# Side-chain substitutions in a minibinder against a PaaI family thioesterase

The target was a bacterial PaaI family thioesterase.

Target sequence: MIPLETLQRMLDPLLPGLMGVKLTVLEPERVLGELTVRPDLCTAGGILHGGSYMAFADTLGAVGTVINMSDGKRTTTTDSSTKFIGSARVGTVVTGECVALHRGRTTMVWQTSIRNAQGKLCAVVTQTQLIMDAAA

Starting binder sequence: SNNWRTEKQKGKVKDPKGKLRTADITVDSYHDKKTNRVFLHVTVEKFDDEKKDKKEKVSLMGEAPASAGKAKLKALNSRQKGYTIDLDISDLPN

In silico complex, binder last:
């Protein structure tokens, strides 16, 4: 399995790194991450933007797929559905827990629960990852 | 098992103006034995000539046949276009 630090270095120059997504746990069925709620990730009202929740969860589901898929494969999100439940204020840290619902050869399904600094549920994201051969 | 290797070393990174600059780099490598190709990702941790309040975060990647013995890596991110490094890959894991 790819080491956490290696995967973090690969994400850092990309959208997840731009947002500040930090991986904290990599396990076959469970990926944990953190995101600091910076002002530029927020709505005008100083709470984490709905799109920020979505991108954070998409990162974790993609990571979960990458650590499980066969060598020489690539993955893309084909479906993502978000329930927005609570809020997270600017200046705090949210945590994401991404758990496997299905780990197949060609698809994987992940559910990510995002909680604020008080442990309150703020978003639930379910996403499907398609696994494909790498381009020739 | 863990098919990735991580090595820290000095490297000579070519900047967009063609200047070779020495840097502390982290090399992450993966040898796909089915295709006999090596995938490489280089993180530039610090350029030796970097000013204290000016950090250049550069990420380079590339892929080559293991038989080539070397690989040329370039920036994935368009903001870093023009950065390159040539790596010796003749020392591969079994």
């Amino acid at each position: 399995m790819i080491p956490l630090e290696t995967l973090q270095r690969m994400l850092d120059p990309l959208l997840p790194g731009l947002m500040g997504v930090k991986l904290t746990v990599l396990e076959p069925e469970r990926v944990l991450g953190e995101l600091t709620v910076r002002p530029d990730l927020c709505t005008a009202g100083g709470i984490l933007h709905g799109g920020s929740y979505m991108a954070f969860a998409d990162t974790l589901g993609a990571v979960g797929t990458v650590i499980n898929m066969s060598d020489g494969k690539r993955t893309t999100t084909t479906d993502s559905s978000t329930k927005f439940i609570g809020s997270a204020r600017v200046g705090t840290v949210v945590t994401g827990e991404c758990v496997a619902l299905h780990r197949g050869r060609t698809t994987m399904v992940w559910q990510t629960s995002i909680r604020n600094a008080q442990g309150k549920l703020c978003a639930v994201v379910t996403q499907t990852q398609l696994i494909m051969d790498a381009a020739a | 098992s863990n098919n990735w290797r991580t090595e820290k070393q000095k490297g000579k990174v070519k900047d967009p103006k063609g200047k070779l600059r020495t840097a502390d780099i982290t090399v992450d490598s993966y040898h796909d034995k089915k295709t006999n190709r090596v995938f490489l990702h280089v993180t530039v941790e610090k350029f030796d000539d970097e000013k204290k309040d000016k950090k250049e975060k550069v990420s380079l990647m590339g892929e080559a046949p293991a038989s080539a013995g070397k690989a040329k890596l370039k920036a994935l991110n368009s903001r870093q276009k023009g950065y390159t490094i040539d790596l010796d890959i003749s020392d591969l894991p079994n």

All structures and binding outcomes described here were predictions drawn from modelled interfaces, and none was measured.

## The first and second strands

The double substitution W4→L/E45→Q was predicted to impair binding severely relative to the starting design, the initial baseline. On the binder's first strand, W4 had rested against target I2, P3, T6 and M10, whereas E45, on the third, had only grazed target R9. The mutant could not be placed reliably on the target. Loss of the broad indole ring was the likelier cause, although the two substitutions were not separated.

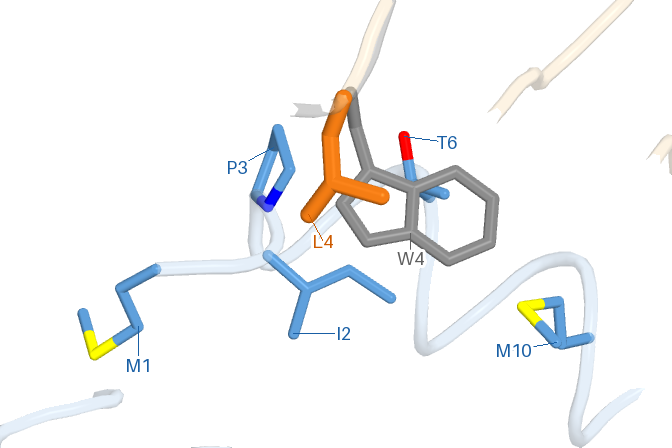
W4→L overlaid on the baseline pose, with the old side chain in gray, the new one in orange and target M1, I2, P3, T6 and M10 in blue. Each close-up shows one of several predicted models, with close polar atoms joined by dashes; only those that persist from model to model count as bonds in the text.

For this binder, T6→W greatly hindered predicted binding. The first-strand threonine had formed a hydrogen bond with the target's own T6, and no dependable complex emerged once it was replaced. Tryptophan removed the hydroxyl and added considerable bulk, either of which may have been responsible.

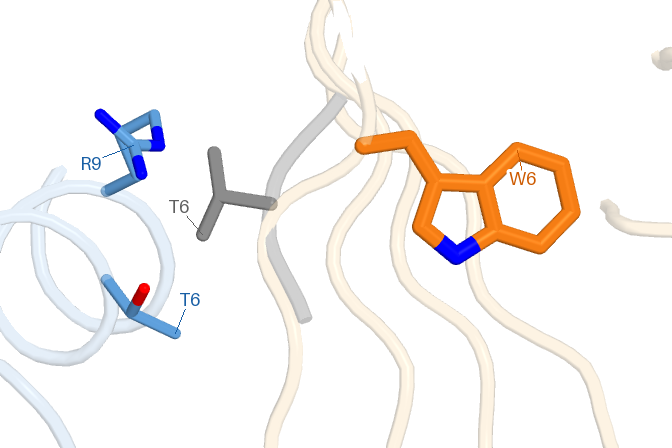
Binder T6→W overlaid on the baseline pose, beside target T6 and R9.

With W4→F, the binder was expected to bind much less strongly. Phenylalanine kept an aromatic ring where tryptophan had met target I2, P3, T6 and M10, yet the binding mode became uncertain. Aromatic character alone therefore seemed insufficient, perhaps because a single ring covered too little of this largely nonpolar patch.

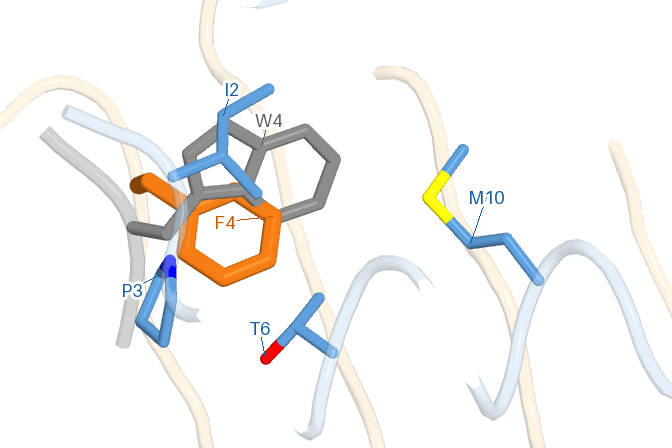
W4→F among target I2, P3, T6 and M10.

D28→S appeared, in the model, to impair binding sharply. From the second strand, D28 had lain against target T6, hydrogen-bonded to it and formed a salt bridge with target R9. The short, neutral serine could not supply that charge pairing, which plausibly explained why the mutant had no well-defined placement.

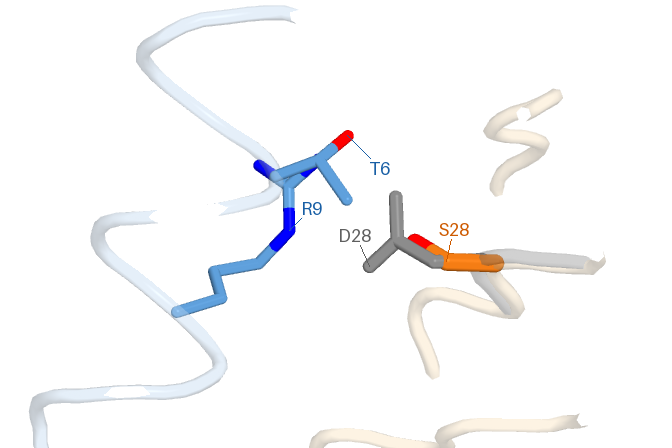
D28→S superimposed on the baseline pose, with target T6 and R9.

The pair D28→N/T35→E also strongly hindered computed binding. Asparagine preserved the approximate shape of aspartate and could still form hydrogen bonds, but lacked the charge that complemented target R9. Binder T35, in a loop, had made no consistent target contact. The absence of a reliable complex again suggested a need for the salt bridge, though an effect of T35→E could not be excluded.

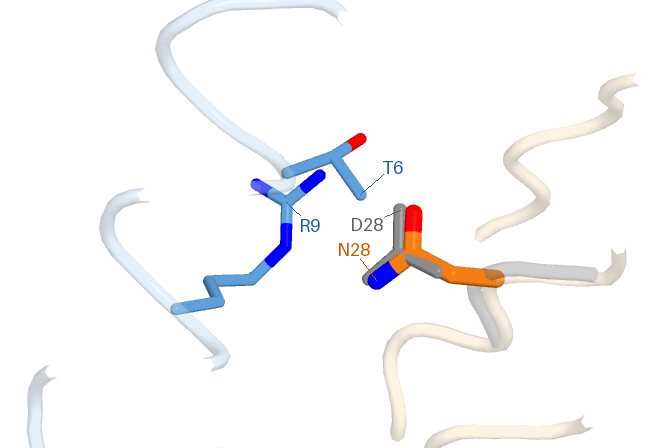
D28→N overlaid on the baseline pose, near target T6 and R9.

When edited by W4→V/D32→T, the binder was predicted to bind far less strongly. Valine suits a β-strand but offers little of the surface that tryptophan had presented to target I2, P3, T6 and M10. The mutant's orientation was unresolved, and because second-strand D32 had lacked a steady partner on the target, position 4 was the more probable source of the loss.

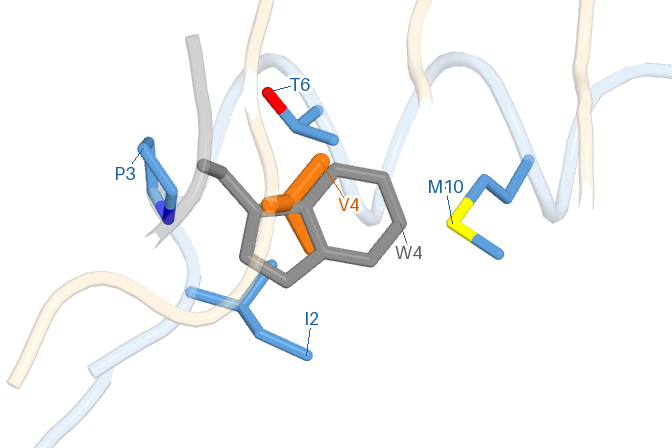
W4→V with target I2, P3, T6 and M10.

Y30→F was computed to impair binding substantially. The second-strand tyrosine had both leaned on target D71 and hydrogen-bonded to it. Removing only the hydroxyl left no convincing bound arrangement, suggesting that this acidic loop residue called for a hydrogen-bond donor, which a bare ring could not provide.

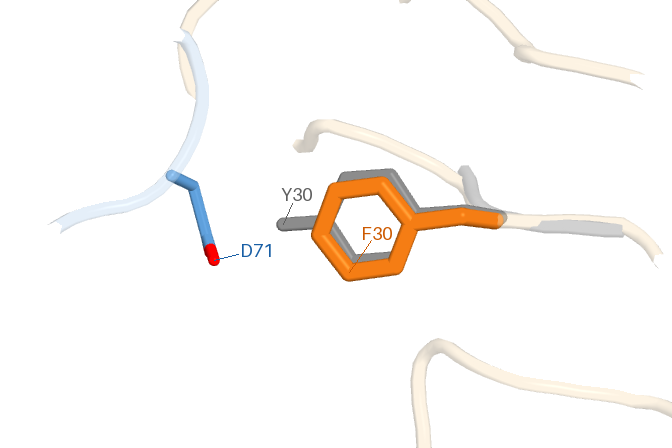
Y30→F superimposed on the baseline pose, beside target D71.

In this binder, T26→E markedly hindered modelled binding. T26, on the second strand, had packed against target R9, so a glutamate might have offered a further salt bridge, but no trustworthy complex was obtained. The contacts did not explain this. Possibly the site favored nonpolar contact, or a second carboxylate was poorly tolerated near binder D28.

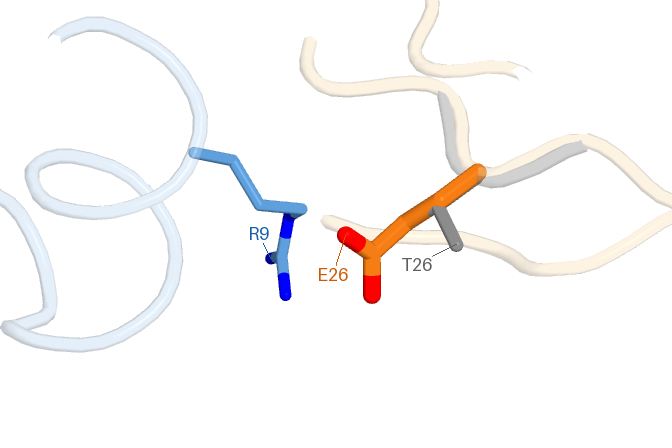
T26→E overlaid on the baseline pose, next to target R9.

Carrying D28→W, the binder was expected to hold the target much more weakly. The carboxylate that had engaged target T6 and R9 gave way to a large neutral ring system, and the binder's position became indeterminate. As with serine and asparagine, the missing charge was a likely cause, here perhaps compounded by crowding.

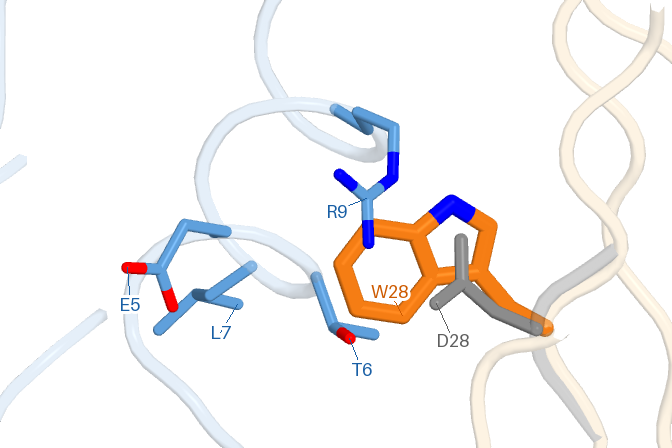
D28→W overlaid on the baseline pose, among target E5, T6, L7 and R9.

T26→I was predicted to improve binding greatly. Isoleucine lay against target R9, as threonine had, and retained the β-branching that suits a strand. Exchanging the hydroxyl for additional hydrocarbon probably gave a better fit to the aliphatic part of the arginine, an interpretation also consistent with the glutamate result. This mutant became the baseline.

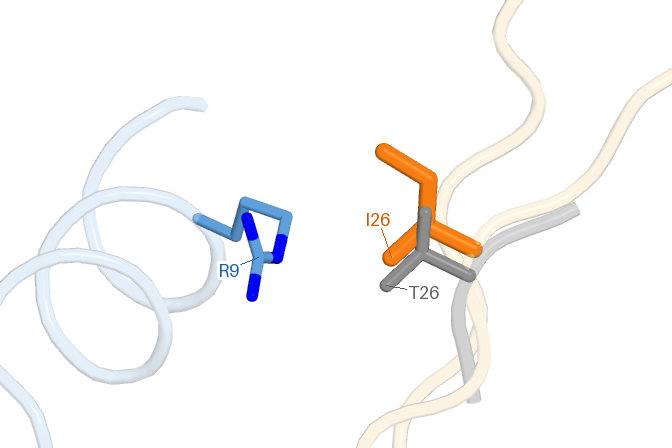
T26→I beside target R9.

## The loop at positions 76 and 77 and the sheet face

For the binder now containing I26, T6→Q/L76→D severely hindered predicted binding. In this baseline, binder T6 had hydrogen-bonded to target T6 and R9, while the loop residue L76 had nestled against target P13 and L14. Glutamine may have been too long to preserve those bonds, and aspartate brought a charge to a nonpolar patch. The complex was poorly defined, and neither substitution could be singled out.

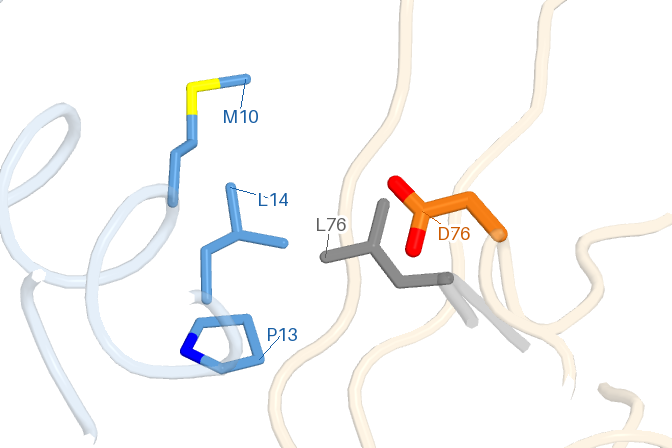
L76→D superimposed on the baseline pose, with target M10, P13 and L14.

With D28→H/N77→Y, the binder was computed to bind far less strongly. D28 had still held target T6 and R9, whereas the loop residue N77 had only brushed target P13 in this baseline. Histidine could not replace the negative charge, which offered the simplest account of the uncertain placement, although the bulky tyrosine might have contributed.

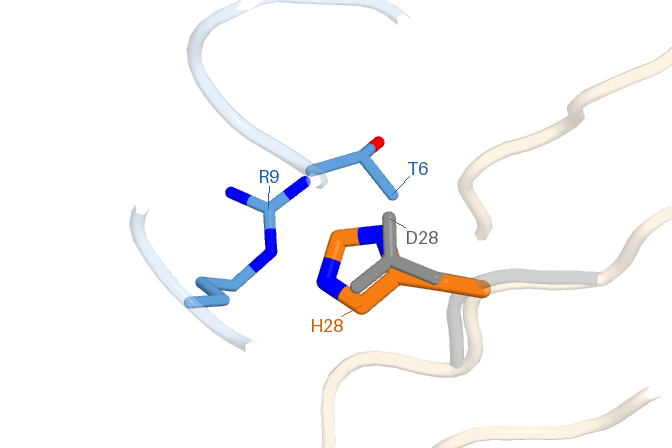
D28→H overlaid on the baseline pose, near target T6 and R9.

D32→N/H41→F appeared to improve modelled binding. On the third strand, H41 had contacted target M10, while F41 reached both R9 and M10. N32 made only a glancing contact with target D71, and binder W4 ceased to pack against target M10. The more hydrophobic ring at position 41 plausibly suited the methionine and the arginine's hydrocarbon stem, but removing a negative charge near target D71 may also have helped. Both substitutions joined I26 in the baseline.

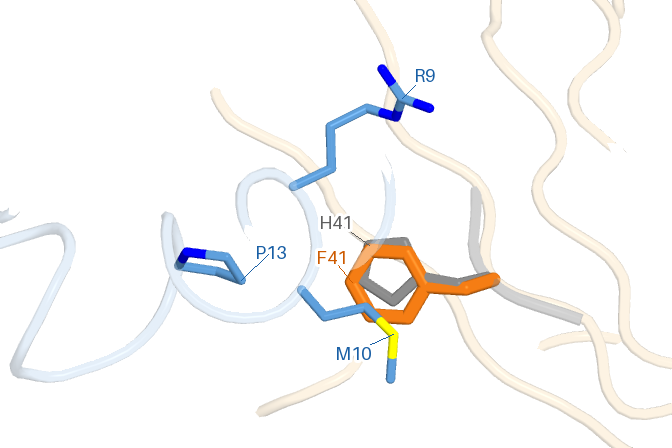
H41→F with target R9, M10 and P13.

In this background, D28→H alone greatly hindered predicted binding. Aspartate had retained its hydrogen bond and packing with target T6 and its salt bridge with target R9, and the histidine mutant yielded no credible complex. The substitution was thus damaging even without N77→Y, reinforcing the inference that position 28 needed its carboxylate.

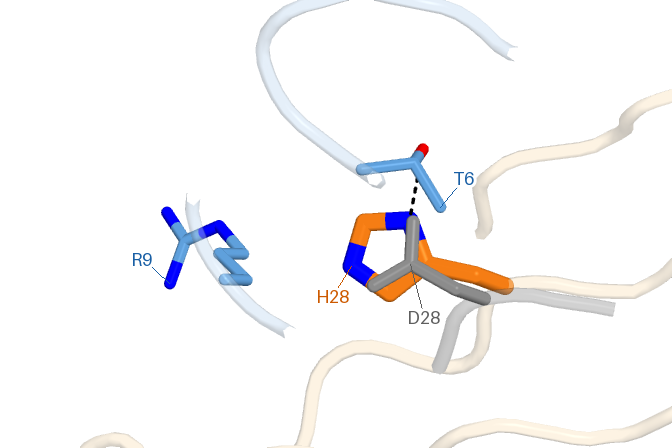
D28→H beside target T6 and R9.

After L76→A, the binder was expected to bind about as strongly as before. Leucine had covered target P13 and L14, whereas alanine scarcely reached L14. Elsewhere, binder T43 gained contact with target R9 and binder N77 formed a hydrogen bond to the backbone of target P13, while binder T6 lost its bond to target R9. These changes may have offset one another, and the baseline kept its leucine.

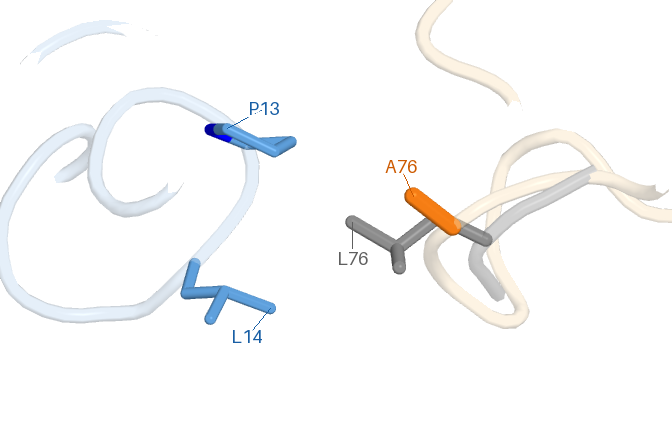
L76→A near target P13 and L14.

L76→V was predicted to improve binding. Valine stayed against target P13 but gave up leucine's packing with target L14. Binder F41 now also reached target P13, and binder N77 hydrogen-bonded to that proline's backbone. Since this bond appeared with alanine too, a smaller side chain may have let the loop settle more favorably, with valine preserving nonpolar contact that alanine lacked. The substitution was retained.

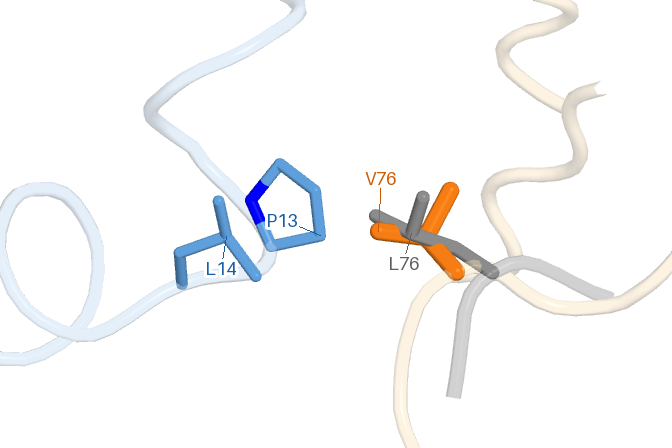
L76→V with target P13 and L14.

## The interface as a whole

The best design carried T26→I/D32→N/H41→F/L76→V. Its interface was modelled with confidence, and its predicted binding was far better than that of the starting design.

Final binder sequence: SNNWRTEKQKGKVKDPKGKLRTADIIVDSYHNKKTNRVFLFVTVEKFDDEKKDKKEKVSLMGEAPASAGKAKLKAVNSRQKGYTIDLDISDLPN

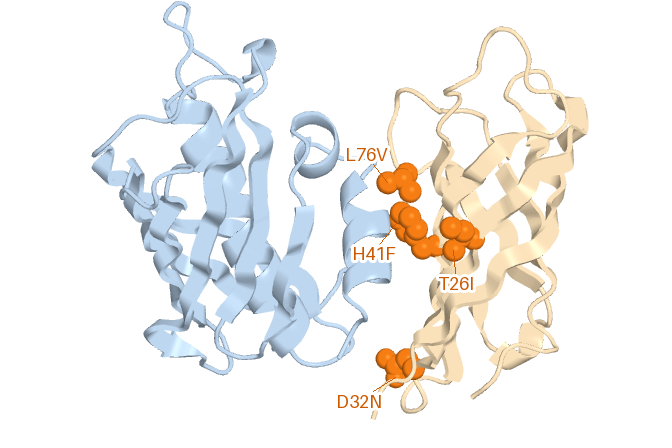
The whole final complex, with the target in pale blue, the binder in pale orange and the side chains that differ from the start as orange spheres.

The predictions favored a binder that engaged the target's N-terminal segment, from I2 to P13, through nonpolar packing around a few specific polar contacts. The polar positions called for aspartate at 28 to engage target T6 and R9, threonine at 6 to bond with target T6 and, outside that segment, tyrosine at 30 to bond with target D71. Packing was best served by tryptophan at 4 against target I2, P3 and T6, isoleucine at 26 against target R9, and valine at 76 against target P13. Phenylalanine at 41 spanned target R9, M10 and P13, although its benefit was seen only together with D32→N. Binder F39, T43, S59 and N77 completed the interface but were never varied alone.

The predictions argued against shrinking binder W4, replacing D28, removing the Y30 hydroxyl, enlarging the side chain at position 6 or placing an acid at 26. Less certainly, they also disfavored an acid at 76, where a compact hydrophobic side chain fared best.